Researcher: A glutamate on a target loop sits among the binder's aromatic and charged side chains. The target is a bacterial DUF4833 domain-containing protein, and the binder is a nanobody.

Target: MRTTAILAALMAAASAAAAQTGQPLFHIERTMNANKLYYEANVGTDGKIDPKDPVRAYWIMWAKDPSGKTTEGLNLIERTKVYGFNVLPDKSGKHHNMALKPFKERLIKVYLAEGKARAEMIIDGRPSYFSRMHIFSKGNSKPDSIKLHGTDVELGTKTYELFIPKKD

Starting nanobody: QVQLQESGGGLVQPGGSLRLSCAASGSLSGKYYMGWYRQAPGKQREPVAISYSVDSSDYAEPVKGRFTISRDNAQNKVYLQMNSLKPEDTAVYYCWLRFLRTWDESWGQGTQVTVSS

Co-folded model of the target and the binder:
């Protein structure tokens, strides 16, 4: 069941223009790359986040298509390592816990609020609707720094954090 | 499982001041933040001020510079000092607490603040 749902979600991500109505969560951008990686909640026809495959990811290929209509799925390395993620339902039933594989320090809570899908992360010590991550690096090397952008979930004010990854 | 008890509301003239207090009791294990919401007649409940820690807080735009939130973690209390009160501040003010990890929320019963000449 989960394996079938995962495969269906990956195929849907590869053809993001299909009938799936994903709700945006956040995107990742990287210095020297015009393409952007989008993460969306899979919201089913019942209006709920899909419990079997709650989140999908795909590229918008701005570099080769300035209209933004061309999308691509993640390749194996991207899916399993660089841009991969784990998503599991919380015991409370109120949200899913999401973690980006190369950035496990920041838990992301995925849920619906007022009918809209949200990704919540602590940014600058504040619960925030996480909207954007900018990775500063030369090419595909380890990040020099990461900027996190969001909006305070209660007050709606902008939140921002510069994170310097530990070099090992 | 958390109880919140507000105090300090009342009737005050425009330009006056009030200090609201809220005490939290019950199962308070883990990290949580506290704050104040308000609801004016015919309007939706809106956030007023939030204390994320003893050293970190933020405010809704209409109250910035006039209201100050403070927190006493040892006593599990939060305070709202309201200065330069305006008729637009008339509302029921609710103490609010949310656990960081579980998202469990607790609300007080509310305390009326009326700003009228």
């Amino acid at each position: 069941m989960r394996t079938t749902a995962i495969l269906a979600a990956l195929m849907a991500a590869a053809s993001a223009a299909a009938a799936q109505t994903g709700q945006p969560l956040f995107h990742i951008e990287r210095t020297m790359n015009a393409n952007k990686l989008y993460y969306e909640a899979n919201v089913g026809t019942d209006g709920k986040i899909d419990p079997k495959d709650p989140v999908r990811a795909y590229w918008i290929m701005w570099a080769k298509d300035p209209s933004g209509k061309t999308t691509e799925g993640l390749n194996l390395i991207e899916r399993t390592k660089v841009y991969g993620f784990n998503v599991l339902p919380d015991k409370s039933g109120k949200h899913h816990n999401m973690a980006l594989k190369p950035f496990k320090e920041r838990l992301i809570k995925v849920y619906l609020a007022e009918g809209k899908a949200r990704a919540e992360m602590i940014i600058d010590g504040r619960p925030s609707y996480f909207s954007r991550m900018h990775i500063f690096s030369k090419g595909n090397s380890k990040p020099d720094s990461i900027k996190l952008h969001g909006t305070d979930v209660e007050l709606g004010t902008k939140t921002y954090e510069l994170f310097i990854p530990k070099k090992d | 499982q958390v109880q919140l008890q507000e105090s300090g509301g009342g009737l005050v003239q425009p330009g006056g001041s009030l200090r609201l207090s809220c005490a939290a009791s019950g199962s308070l294990s883990g990290k949580y933040y506290m704050g104040w919401y308000r609801q004016a007649p015919g309007k939706q409940r809106e956030p007023v001020a939030i204390s994320y820690s003893v050293d970190s807080s933020d405010y809704a735009e209409p109250v910035k510079g006039r209201f100050t939130i403070s927190r006493d973690n040892a006593q599990n209390k939060v305070y709202l000092q309201m200065n330069s009160l305006k008729p637009e501040d008339t509302a029921v003010y609710y103490c609010w607490l949310r656990f960081l990890r579980t998202w469990d929320e607790s609300w007080g019963q509310g305390t009326q603040v009326t700003v009228s000449s």

Modeller: That is target E154, numbering each chain sequentially rather than by an antibody scheme. It meets binder Y37, I50, W96 and R98. Nearby, the binder's CDR2 loop lies against target R126, P127 and L155, while CDR3 reaches K94, K109 and E120. Every structure and outcome here is computed, and none is measured.

Researcher: Is binding enhanced by L100I+R101E in CDR3?

Modeller: Yes, it is predicted to be. I100 loses leucine's backbone hydrogen bond to target K109 and only grazes K109 and I122. E101 keeps its own backbone bond to K109, and binder Y52 gains a hydrogen bond to target R126. A negative charge may suit the neighbouring lysine, but neither substitution is isolated. This becomes the running best.

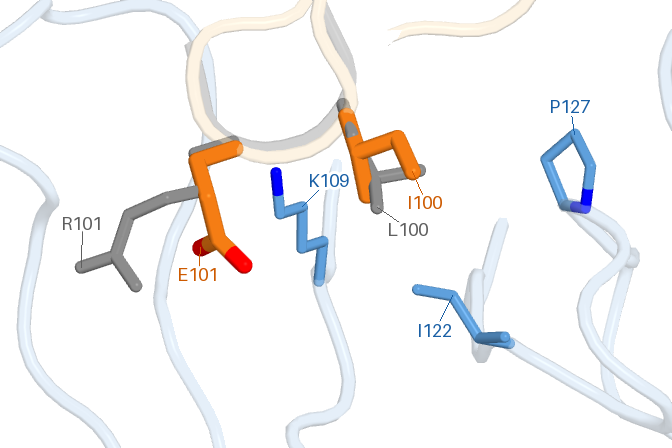
L100I+R101E near target K109, I122 and P127, with old side chains gray, new ones orange and target residues blue. Dashes in these pictures mark polar contacts in a single prediction; the text counts only contacts that most of the models share.

Researcher: I'm thinking about S56T+D104S. Worth it?

Modeller: Probably not; binding is predicted to fall. T56 in CDR2 newly touches target G125, but S104 in CDR3 gives up the salt bridge to target K94. The binder's R98 also loses target E120, and E101 loses its bond to K109. Those losses may outweigh the gains, and the pair is dropped.

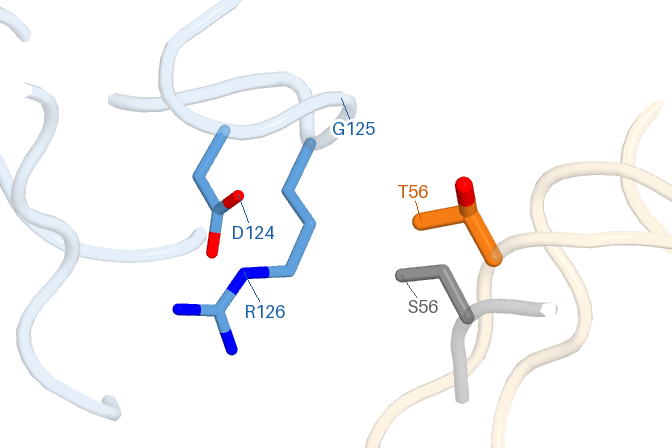
S56T beside target D124, G125 and R126.

Researcher: What's the verdict on R98K in CDR3?

Modeller: Unfavourable, with weaker predicted binding. Arginine forms salt bridges to target E120 and E154, whereas lysine holds only E154. Its smaller charged group probably cannot span both. The running best keeps R98.

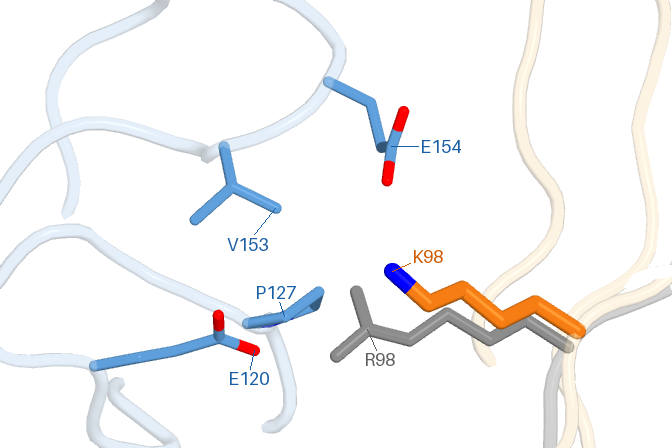
R98K with target E120, P127 and E154.

Researcher: Does Y33F+W103A enhance binding?

Modeller: No, the prediction is diminished binding. F33 in CDR1 contacts target I122 and P127 but lacks the hydroxyl that bonded to G125's backbone. In CDR3, alanine abandons tryptophan's broad contact with target H95, K109, Y111 and E120. That looks the bigger loss, though the effects aren't separated. Neither stays.

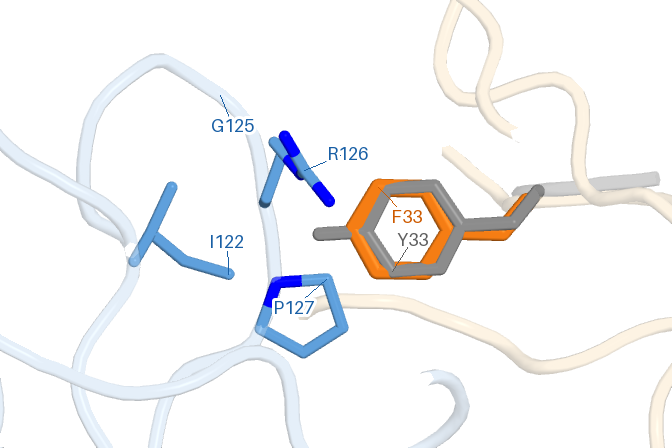
Y33F beside target I122, G125 and P127.

Researcher: Is L28I in CDR1 worth making?

Modeller: Not for binding; essentially no change is expected. Neither side chain makes lasting contact with the target, so L28 stays.

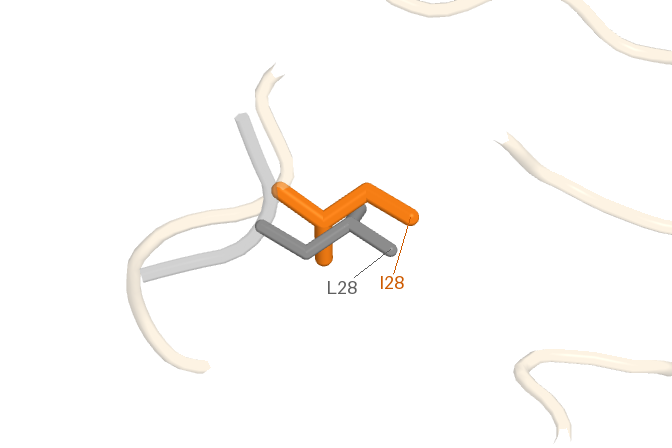
L28I, with no target residue close enough to draw.

Researcher: Your verdict on Y52K+W103R?

Modeller: Very unfavourable, with much weaker predicted binding. The variant cannot be placed reliably, so its contacts are unknown. Y52 in CDR2 had rested against target R126 and P127 and hydrogen-bonded to R126 and D152. Replacing it and W103 with positive side chains near target R126 and K109 plausibly costs packing and adds repulsion. Both are discarded.

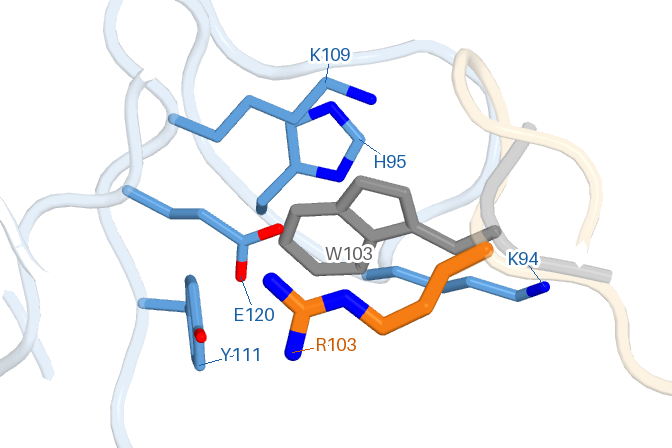
W103R laid onto the earlier design's pose, with target K94, H95, K109, Y111 and E120.

Researcher: Is binding enhanced by I100F?

Modeller: Yes, a gain is predicted. Where isoleucine barely reached, phenylalanine settles against target I122 and P127, and the backbone bond to K109 returns. The larger ring probably covers this hydrophobic patch better. Binder Y33 and T102 gain hydrogen bonds to target E154 and K94 respectively, while R98 lets go of E120 and Y52 loses its bond to R126. This is now the running best.

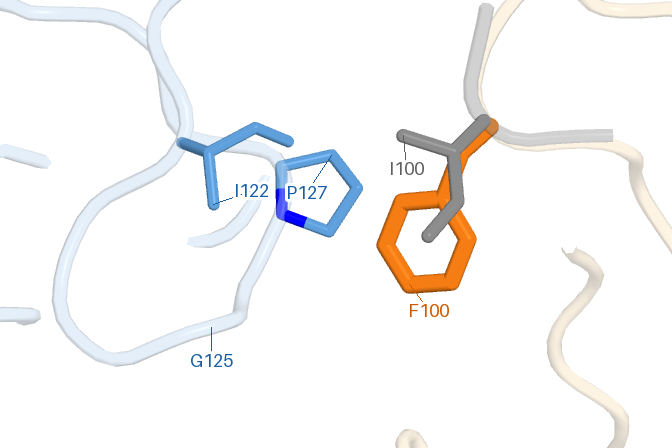
I100F with target I122, G125 and P127.

Researcher: What about D58N+Y59I+E101R? Worth it?

Modeller: Probably not; weaker binding is expected. In CDR2, N58 hydrogen-bonds to target D152 and T157 but loses the salt bridge to R126. Position 59 remains marginal, and R101 keeps the backbone bond to K109. The lost charge pair is a plausible cause, though not isolated here. None carries forward.

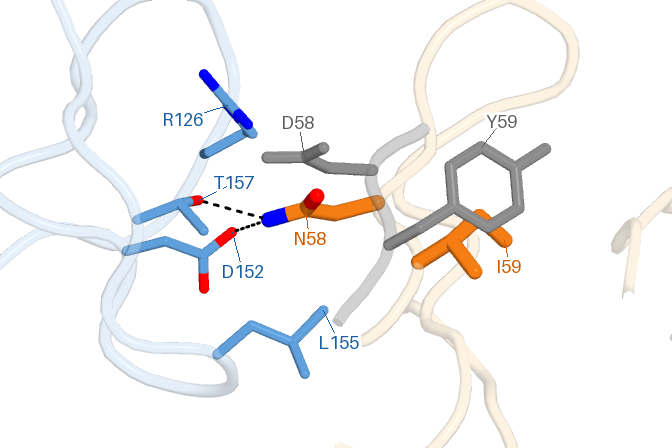
D58N+Y59I near target R126, D152, L155 and T157.

Researcher: What's the verdict on Y33F+Y52E+R98P?

Modeller: Strongly unfavourable: predicted binding drops sharply, and no dependable pose emerges. The substitutions remove the groups that bonded to target E154 and D152. Glutamate might also repel D152, and proline could distort CDR3. The running best stands.

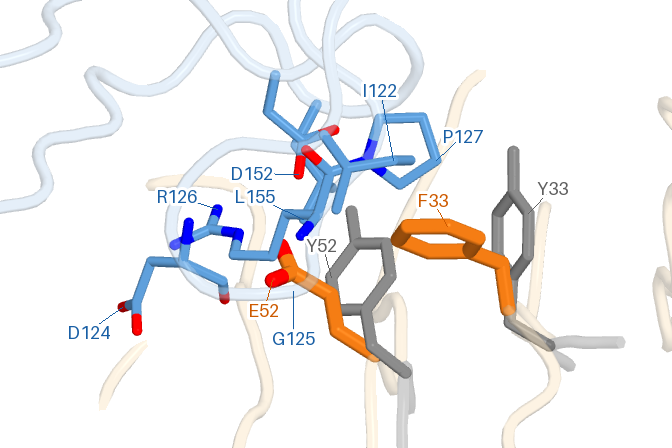
Y33F+Y52E laid onto the earlier design's pose, near target R126, P127 and D152.

Researcher: Does Y33Q+R98K+D104N enhance binding?

Modeller: Yes, in the prediction. Q33 keeps contact with target P127 but loses E154, K98 retains the E154 salt bridge, and N104 merely brushes K94 instead of pairing with it. These contacts don't explain the gain. Lysine may cost less now because R98 had already lost E120. Together they become the running best.

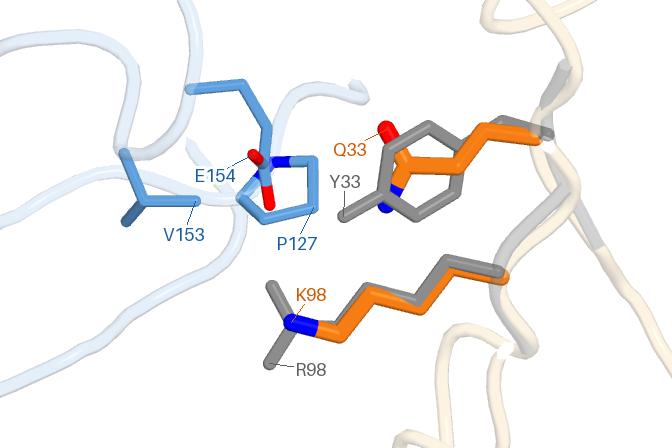
Y33Q+R98K with target P127, V153 and E154.

Researcher: I'm considering Y52I. Worth it?

Modeller: Probably not; binding is predicted to fall steeply. Isoleucine still touches target R126 but loses P127 and the hydrogen bond to D152. Tyrosine's long, flat ring and hydroxyl seem to serve both needs at once, so it stays.

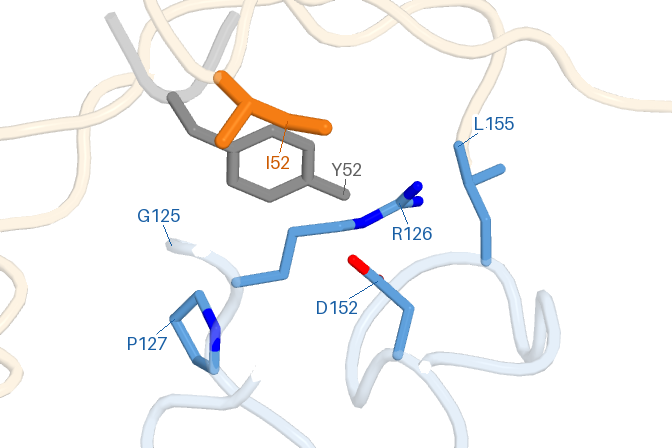
Y52I with target R126, P127 and D152.

Researcher: And the verdict on Y52L+K98W+E101R?

Modeller: Very unfavourable, with far weaker predicted binding and no trustworthy placement. Leucine cannot supply tyrosine's bond to target D152, tryptophan cannot form lysine's salt bridge to E154, and R101 returns a positive charge near K109. Any of these could contribute, and all are dropped.

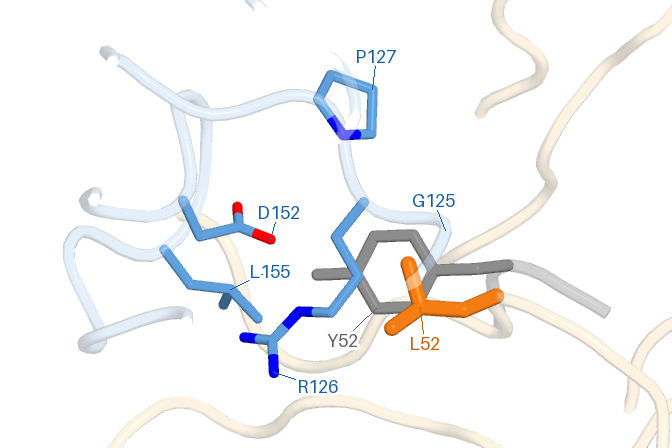
Y52L laid onto the earlier design's pose, beside target R126, P127 and D152.

Researcher: Is binding enhanced by I50W+W96Y?

Modeller: No, it is predicted to be greatly diminished, and the pose is uncertain. I50 in CDR2 had fitted against target E154 and L155, and W96 in CDR3 against E154. Tryptophan at 50 may crowd that loop, while tyrosine at 96 offers less surface. The running best is unchanged.

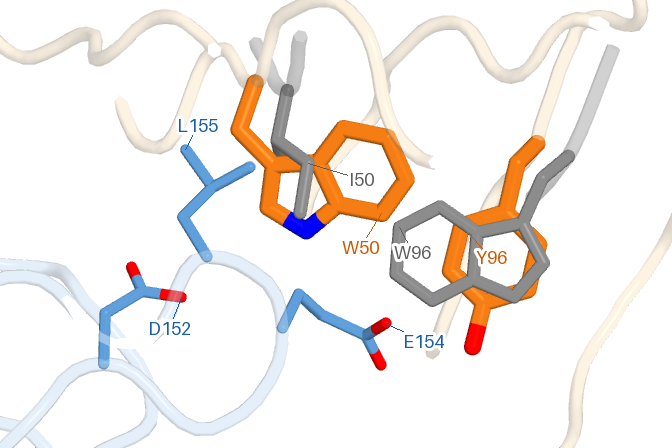
I50W+W96Y near target D152, E154 and L155.

Researcher: Would I50V+Y52H+Y59R be worth it?

Modeller: Probably not; a large loss is expected. V50 keeps target L155 but loses E154, R59 only skims L155, and binder D58 no longer nestles against target R126. H52 retains tyrosine's contacts, including the D152 bond, so these changes hardly explain so large a drop. None is kept.

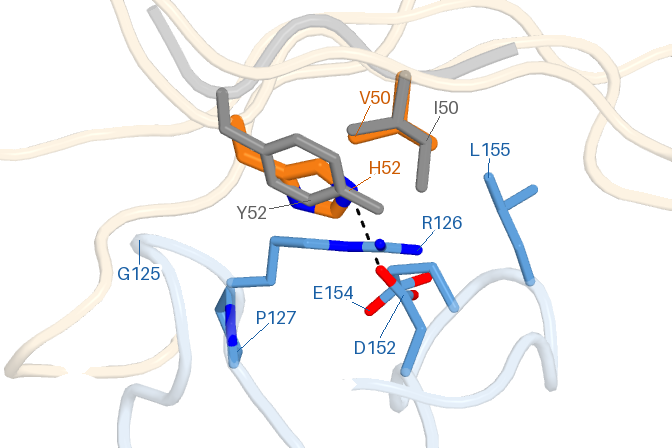
Y52H+I50V with target R126, P127, D152, E154 and L155.

Researcher: What's the verdict on D58N alone?

Modeller: Unfavourable, with weaker modelled binding. Asparagine still lies against target R126 and L155 and bonds to T157, but the R126 salt bridge disappears. Binder W103 also loses touch with target K94. With shape nearly unchanged, the charge probably matters, and D58 stays.

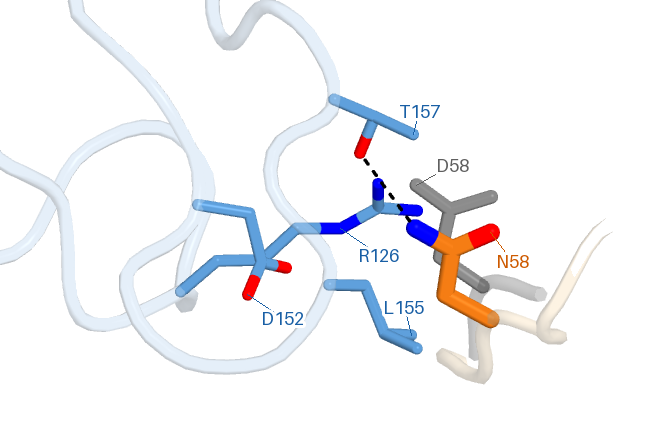
D58N beside target R126, D152, L155 and T157.

Researcher: Does F100Y enhance binding?

Modeller: No, predicted binding is essentially unaltered. Tyrosine keeps the contacts with target K109, I122 and P127 and adds a hydrogen bond to G125's backbone, while binder Y52 regains its bond to R126. The new bonds may only repay the cost of displacing water. F100 stays.

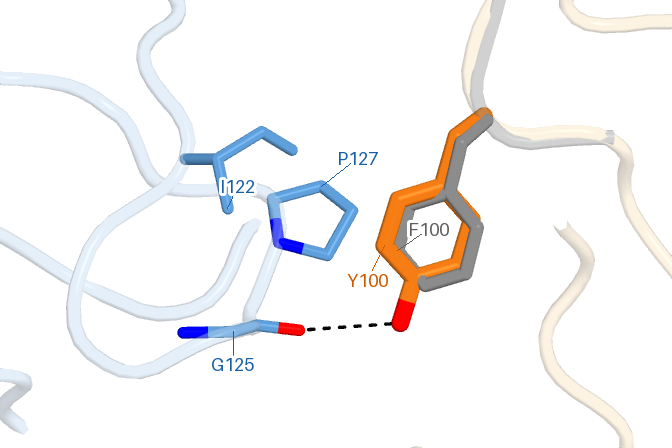
F100Y with target I122, G125 and P127.

Researcher: Which design is best overall?

Modeller: The one carrying Y33Q+R98K+L100F+R101E+D104N. It is predicted to bind far better than the start, with a confidently modelled interface.

Final nanobody: QVQLQESGGGLVQPGGSLRLSCAASGSLSGKYQMGWYRQAPGKQREPVAISYSVDSSDYAEPVKGRFTISRDNAQNKVYLQMNSLKPEDTAVYYCWLKFFETWNESWGQGTQVTVSS

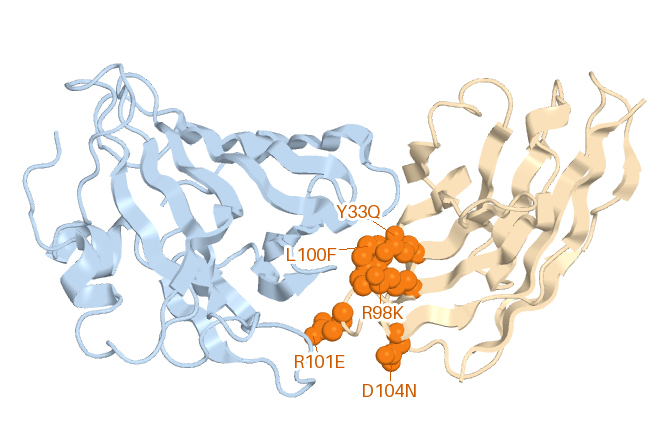
The final complex, with the target pale blue, the binder pale orange and side chains that differ from the start as orange spheres.

Researcher: What does this target want from a binder?

Modeller: The predictions favour tyrosine at binder position 52, lying against target R126 and P127 and bonding to D152. They favour aspartate at 58 to pair with R126, and an aromatic ring at 100 over I122 and P127.

Around target E154, they favour keeping a positive side chain at binder 98, with Y37 hydrogen-bonding and I50 and W96 packing alongside. Binder W103 covers the patch around target H95, Y111 and E120, while the CDR3 backbone bonds to K94 and K109. Support for I50, W96 and W103 comes only from combined substitutions, and Y37 is never varied.

The predictions argue against neutralising D58 or removing the ring at 103, and most strongly against replacing Y52: every design that does so fares far worse, although only isoleucine is tried alone.